Tuning a nanobody against Brachyspira Prp

A lysine projects from a helix of the ribosomal processing cysteine protease Prp from Brachyspira, its positive tip rising among leucine and isoleucine side chains. This helix, with nearby strands and a short loop, forms the site for our nanobody. All structures here are generated by a model and all effects on binding are predicted from them, so nothing is measured.

Target sequence: MASLVYIVYNSDSIMKCITVEGHAGIKKSGEGYEVCIALSILAQAMYKALIHTVGKKFLKYKTDDGLLSLELINIDKLDADKKKEYELVSNGYLIGIKSLIKEYPDFIKYKEEYKNGT

Starting nanobody: EVQLQASGGGLVQPGGSLRLSCAASGITSNINEMSWYRQAPGKQREVVATIYTVRIAEYQDSVEGRFTISRDMAKNTVYLQMNSLKPEDTAVYFCNAAIYEDGYKNYWGQGTQVTVSS

Predicted complex (target, then binder):
């Protein structure tokens, strides 16, 4: 069973949205379960770091059974310094997530898109 | 099949600069990561720099501050700007493209020789 990682970048290659999905009800030891936990912890840590960086009003965060989604909103209202801090923090966590994809490719399905606007 | 064409190597004096380029063709899905590797005589191939998006790059400690990796997403081309070159940078340089979206697949270009000598 594989976890899903889905990243949406805007046209400037800034992370707009990340969705991480594990398989609900999988609690057995094995690389798939541990990888799912690692992805979830990285995404949750990214969210908490971004609260300190840009604040909750610029973030849409959703957790559901086995699903985590984090989205940057109102980017046009962020000043330039905050945008740079957002990029630094989000890119740091994305490198970590991508390292897991490379290390455990059989346990992670990956998709990315680049979208105009917002 | 994805094919990589690297160029830009040559002979340069210490302190000089070179710019490597590597174009990918045969692309059917997103290239999620591009890298430059190098291999000096008698040594193992090592990563020099990796770029994920135009905004996310990582460097080997010995080249950070001197080398800059960049990519043109539209041209599927990666570049390595090498400044302040040292004799220790002498190696065959290889480009790599990785695609995660349908398993994990790596594609290698032919090497290009860089020689730094007085």
């Amino acid at each position: 069973m594989a976890s899903l990682v889905y990243i949406v970048y805007n046209s400037d290659s800034i992370m707009k949205c990340i969705t991480v999905e594990g398989h609900a009800g999988i609690k057995k030891s094995g690389e798939g379960y541990e990888v799912c936990i690692a992805l979830s912890i990285l995404a949750q840590a990214m969210y908490k770091a971004l609260i300190h960086t840009v604040g909750k009003k610029f973030l849409k965060y959703k957790t559901d059974d086995g699903l985590l989604s984090l989205e940057l909103i109102n980017i046009d209202k962020l000043d330039a310094d905050k945008k740079k801090e957002y990029e630094l923090v989000s890119n740091g966590y994305l490198i970590g997530i991508k390292s897991l994809i490379k290390e455990y490719p059989d346990f992670i399905k990956y998709k990315e898109e680049y979208k105009n606007g917002t | 099949e994805v094919q990589l064409q690297a160029s830009g190597g040559g002979l340069v004096q210490p302190g000089g600069s070179l710019r490597l380029s590597c174009a990918a063709s045969g692309i059917t899905s997103n290239i999620n990561e591009m890298s430059w590797y190098r291999q000096a005589p008698g040594k193992q191939r090592e990563v020099v720099a990796t770029i994920y998006t135009v905004r996310i790059a990582e460097y080997q400690d010995s080249v950070e501050g001197r080398f800059t990796i960049s990519r043109d997403m539209a041209k599927n081309t990666v570049y390595l700007q090498m400044n302040s070159l040292k004799p220790e940078d002498t190696a065959v340089y290889f480009c790599n493209a990785a695609i995660y979206e349908d398993g994990y697949k790596n594609y290698w270009g032919q090497g290009t020789q860089v020689t730094v000598s007085s």

Residues are numbered sequentially along each chain, not by an antibody scheme. The lysine is the target's K98. Each trial makes one or more swaps in the best design so far and is compared with it.

I56L in the binder is expected to raise affinity for the target. In CDR2, I56 lies against the target's N91, L94 and I95. Leucine keeps N91 and I95 but leaves L94, and the binder's R55 loses some packing too. The contacts do not explain the gain, though leucine's different branching may fit the helix more comfortably. L56 is carried forward.

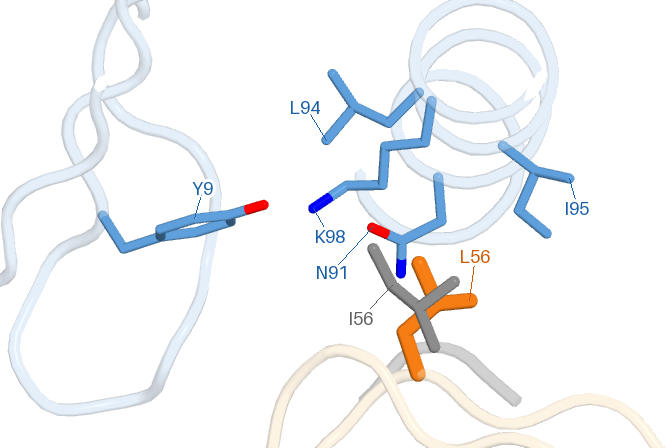
I56L near the target's N91, L94 and I95, with the old side chain gray, the new one orange and target residues blue. Only one of the repeated predictions is pictured each time, with dashes for its possible hydrogen bonds; only those that persist from model to model count as bonds in the text.

The E33I/E101P/Y104H variant is predicted to lose much of its affinity. Beforehand, the binder's E33 in CDR1 forms a salt bridge with the target's K102. In CDR3, E101 rests on the target's Y110 and K111 and hydrogen-bonds to the backbone of E112, while Y104 covers the target's K102 and P105. The variant has no reliable modelled placement, so we cannot single out one swap.

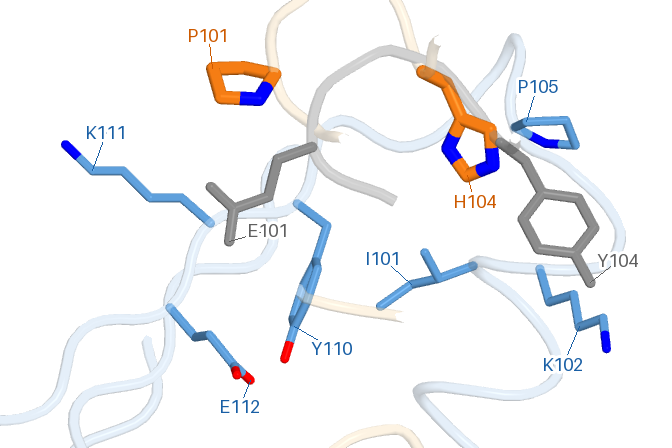
E101P and Y104H with the target's K102, P105, Y110, K111 and E112.

In simulations of the complex, T53N/L56I/E101S binds far less favorably than the best design so far. It replaces a CDR2 threonine that touches the target's Y9, undoes the first swap and shortens the binder's E101. Again the model cannot place the nanobody with confidence. Both this trial and the previous one change E101, which makes it a suspect without isolating it.

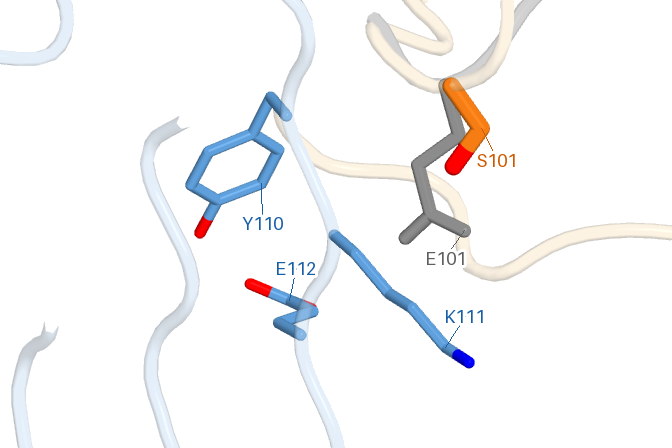
E101S with the target's Y110, K111 and E112.

R55N is expected to lower affinity. The CDR2 arginine lies along the target's D12 and S13, bonds to the D12 backbone and forms a salt bridge with E87. Asparagine hydrogen-bonds to both D12 and E87 but gives up the packing and the charge pairing, and some CDR3 contacts also disappear. This acidic corner probably prefers a long, positive side chain.

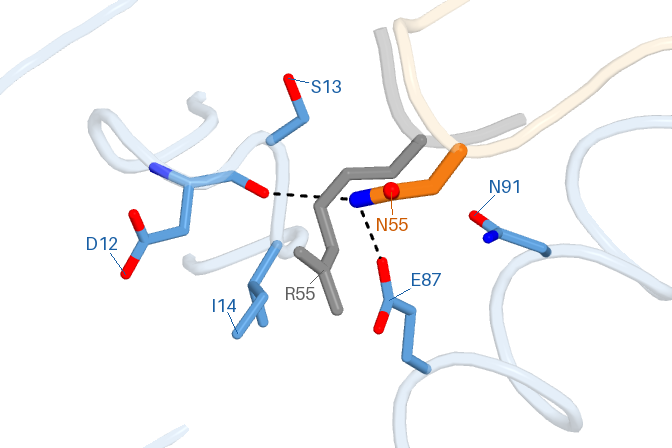
R55N near the target's D12, S13 and E87.

The Y52L/T53N/Y100Q variant gains predicted affinity. In CDR2, Y52 leans on the target's K98, whereas L52 bonds to it through its own backbone. N53 turns packing against the target's Y9 into a hydrogen bond and also touches L94. In CDR3, Y100 spreads over the target's K98, I101, K102 and Y110; Q100 keeps only I101, but its amide bonds to the backbone of P105 and I108.

The nanobody also shifts, so that its N32 trades the target's Y110 for hydrogen bonds with K98, and its E33 loses the salt bridge to K102. Replacing two bulky rings may allow a better seating, but the credit belongs to the set. All three swaps are carried forward.

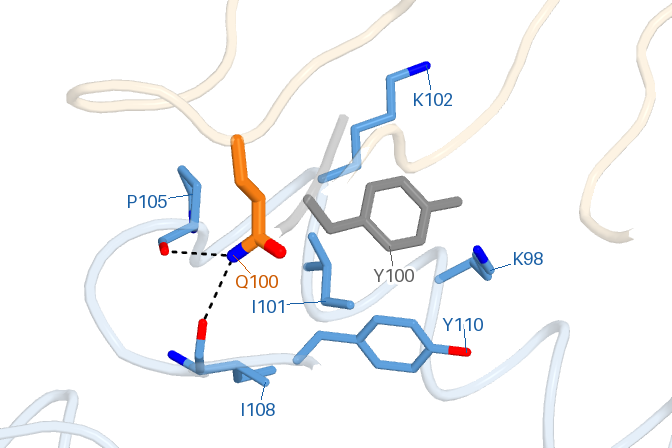
Y100Q among the target's K98, I101, K102, P105, I108 and Y110.

Modelled with the target, V54P binds more favorably than the best design so far. The CDR2 valine touches the target's Y114, and proline keeps this contact while adding S13. The binder's L52 now packs against K98, and its R55 against I14. Proline restricts the backbone and may hold the loop in a shape that suits the site. P54 is carried forward.

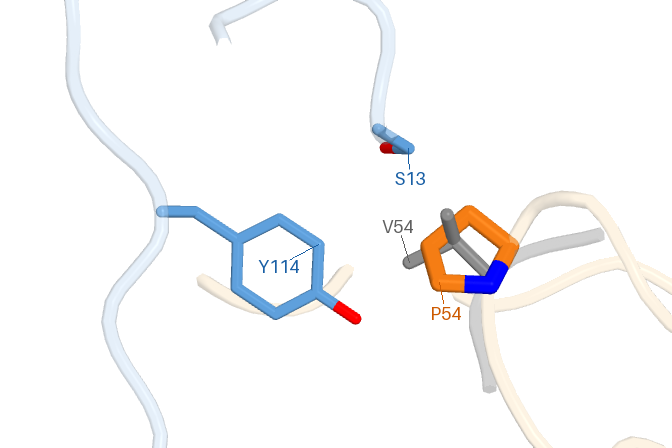
V54P beside the target's S13 and Y114.

L52F/N53D/Y104N is expected to lower affinity sharply. It puts a ring back beside the target's K98, makes the binder residue facing Y9 and L94 acidic, and removes the tyrosine covering the target's I101, K102 and P105. No trustworthy arrangement of the complex emerges, so the cause stays open.

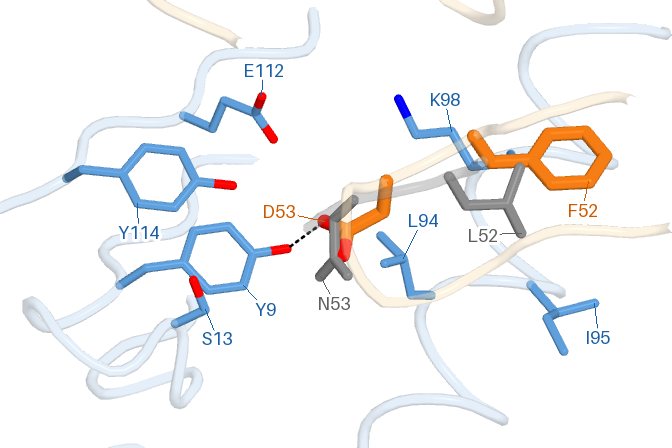
N53D and L52F with the target's Y9, L94, I95 and K98.

The Y104V variant is predicted to lose affinity. Valine still meets the target's I101 and P105 but no longer reaches K102. The binder's E33 regains its salt bridge to that lysine, evidently without making up the difference. The tyrosine ring probably covers this end of the helix more fully.

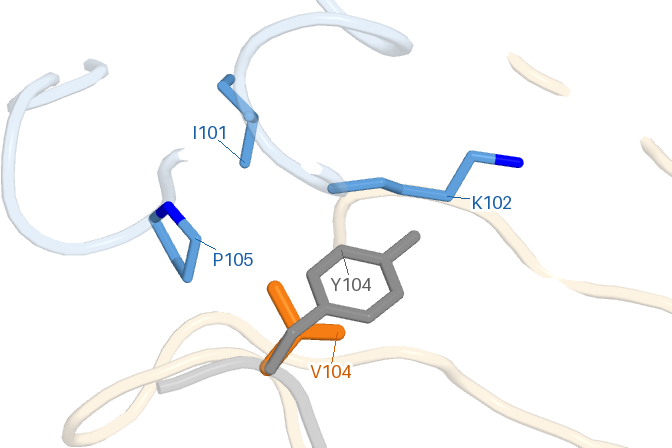
Y104V facing the target's I101, K102 and P105.

In the computed complex, L52D binds far less favorably than the best design so far. An acid next to the target's K98 looks attractive, yet aspartate hardly reaches it, whereas leucine packs against it. Much of a lysine is a hydrocarbon stem, and this position seems to need nonpolar contact more than an opposite charge.

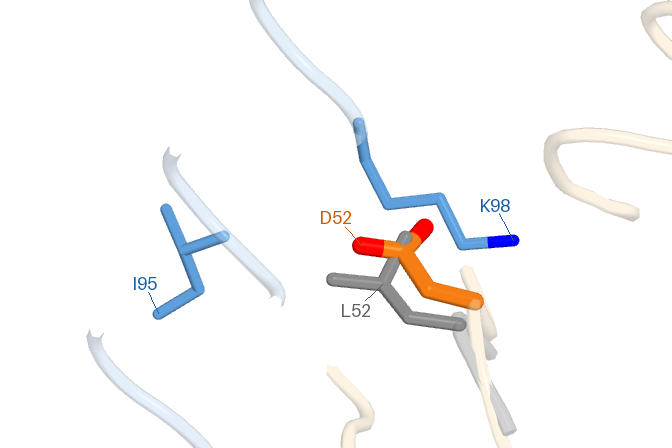
L52D near the target's I95 and K98.

N30G/N32S/R55K is expected to weaken binding greatly. In CDR1, glycine all but loses the contact N30 makes with the target's Y110. S32 keeps its backbone bond to the target's K98, but lacks the asparagine's second hydrogen bond and its packing on K98 and I101. K55 preserves the salt bridge with the target's E87 while leaving S13 and I14. The CDR1 losses are a plausible cause, though no swap is isolated.

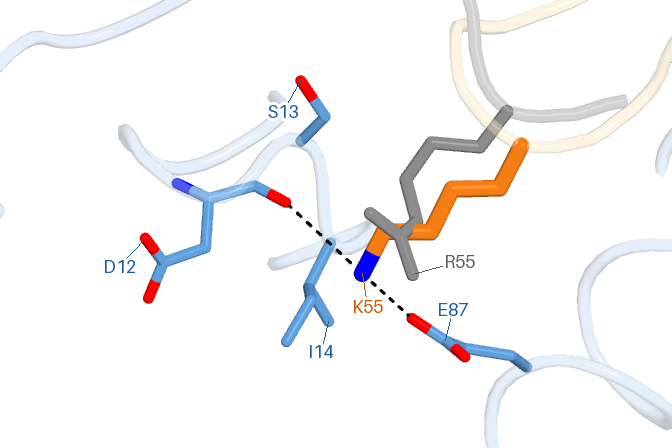
R55K near the target's D12, S13, I14 and E87.

The N32D/L52I/P54E variant suffers a large predicted loss of affinity. D32 gains a salt bridge with the target's K98 but gives up the bond to its backbone and the contact with I101. Unlike asparagine, aspartate has no side-chain hydrogen to donate to a carbonyl. I52 retains K98 and adds the target's L94, while E54 leaves Y114 and only grazes S13. The new charge pair does not rescue the combination.

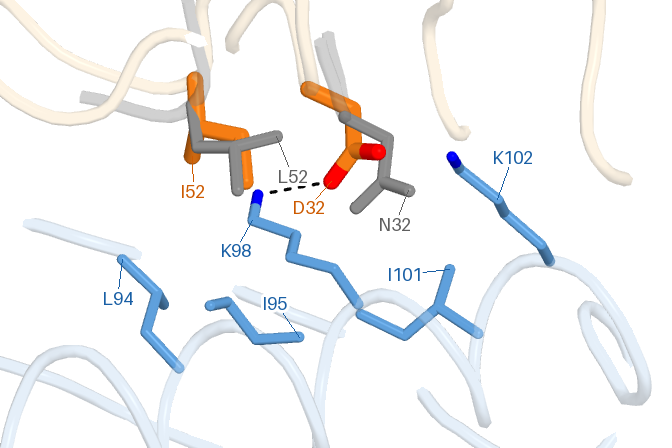
N32D and L52I near the target's L94, K98 and I101.

In simulations, Y104D binds far less favorably than the best design so far. Aspartate touches only the target's P105, abandoning I101 and K102. A short, charged group is probably a poor cover for this largely nonpolar patch, even with a lysine nearby.

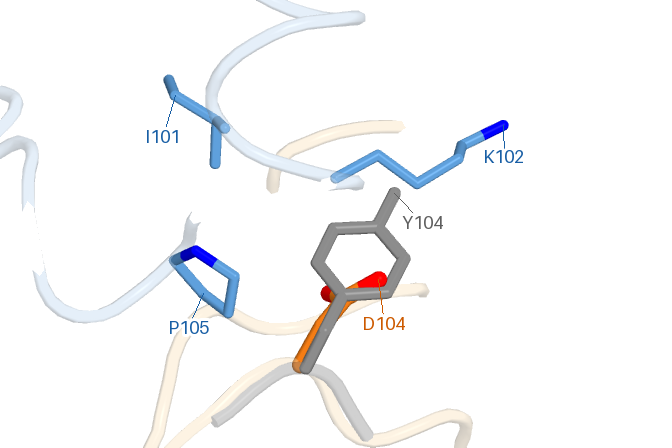
Y104D facing the target's I101, K102 and P105.

N53S is expected to leave affinity about the same. Serine loses the hydrogen bond to the target's Y9 and only brushes L94, which suggests that these contacts contribute little. With no clear gain, N53 stays.

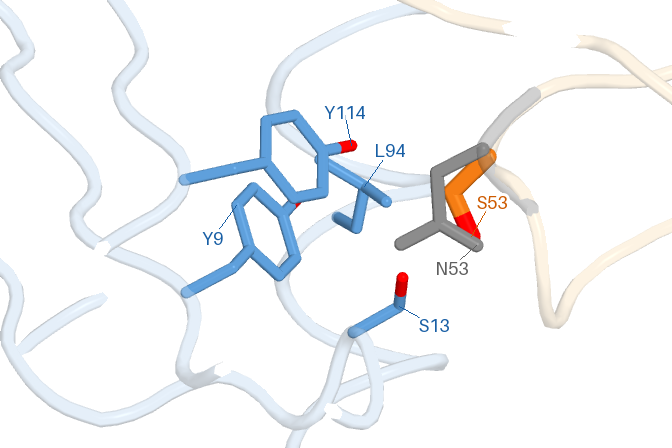
N53S near the target's Y9 and L94.

The L56S variant loses predicted affinity. Serine keeps the target's I95 but not N91, and the binder's P54 comes away from S13 and Y114. A new hydrogen bond from the binder's N53 to N91 does not compensate. Leucine's nonpolar bulk may help seat the whole CDR2 loop.

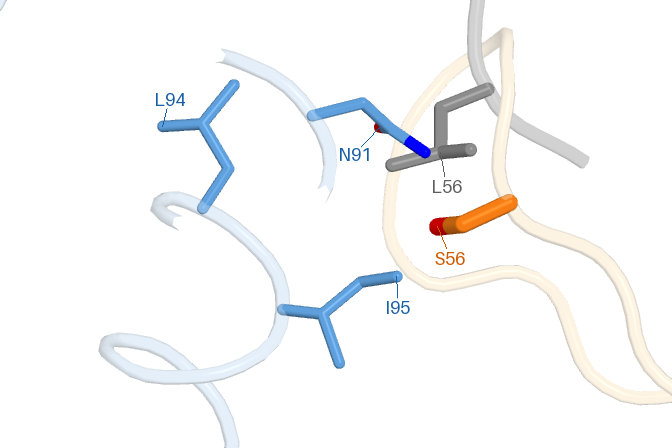
L56S against the target's N91, L94 and I95.

Modelled with the target, Y104H binds far less favorably than the best design so far. Histidine keeps the target's I101 and P105, loses K102, and hydrogen-bonds to the backbone of P105 and I108. The nanobody shifts, and its N32 exchanges its bonds with the target's K98 for contacts with Y110 and E112. The new bonds seem to come at the price of a better seating.

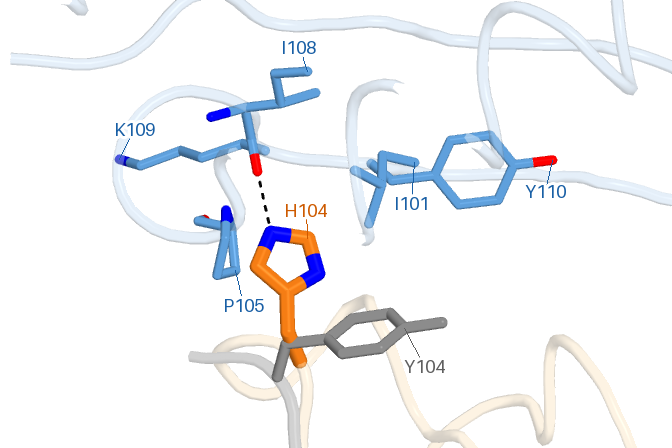
Y104H near the target's I101, P105 and I108, with the old binder laid onto the new pose.

Y104W is expected to lower affinity sharply. Tryptophan touches the same target residues as tyrosine, I101, K102 and P105, so its own contacts do not explain the loss. In CDR1, however, N30 leaves the target's Y110, and N32 loses its packing and one hydrogen bond with K98. The larger ring may unsettle that loop, suggesting that position 104 needs a close fit as well as coverage.

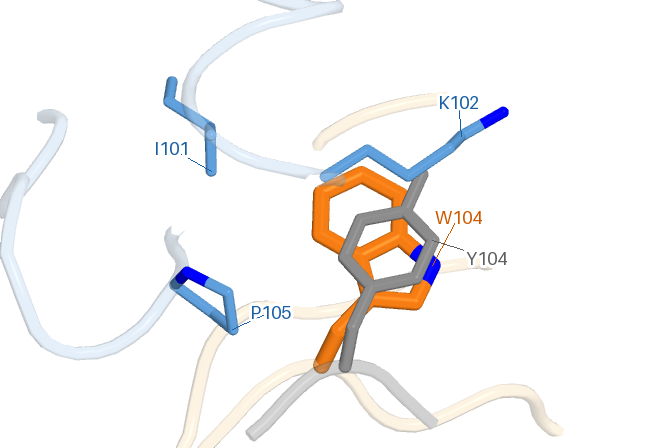
Y104W facing the target's I101, K102 and P105.

The best design overall carries Y52L/T53N/V54P/I56L/Y100Q. It is predicted to bind far better than the starting nanobody, and its interface is modelled with confidence.

Final nanobody: EVQLQASGGGLVQPGGSLRLSCAASGITSNINEMSWYRQAPGKQREVVATILNPRLAEYQDSVEGRFTISRDMAKNTVYLQMNSLKPEDTAVYFCNAAIQEDGYKNYWGQGTQVTVSS

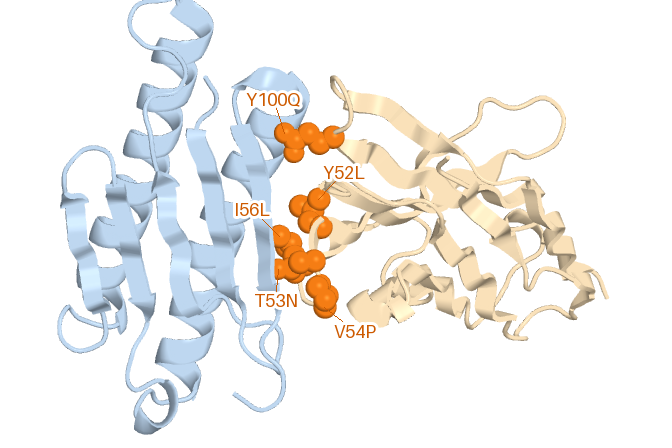
The whole final complex, with the target pale blue, the binder pale orange and side chains that differ from the start as orange spheres.

The predictions favor a binder that follows the target's helix closely. At binder positions 52 and 56 they favor leucines, against the target's K98 and its N91 and I95, respectively. Between them, proline at 54 meets the target's S13 and Y114, and arginine at 55 pairs with E87, while position 53 accepts asparagine or serine. Amides at 32 and 100 bond to the target's backbone in the preferred pose, although neither is tested alone. At 104, over the target's I101, K102 and P105, tyrosine outperforms every replacement tried.

The predictions argue against acids at 52 or 104, despite the nearby lysines, against shorter, neutral polar residues at 55 or 56, and against changes that draw the binder's N32 away from the target's K98. On this surface, they favor a snug fit over an extra salt bridge.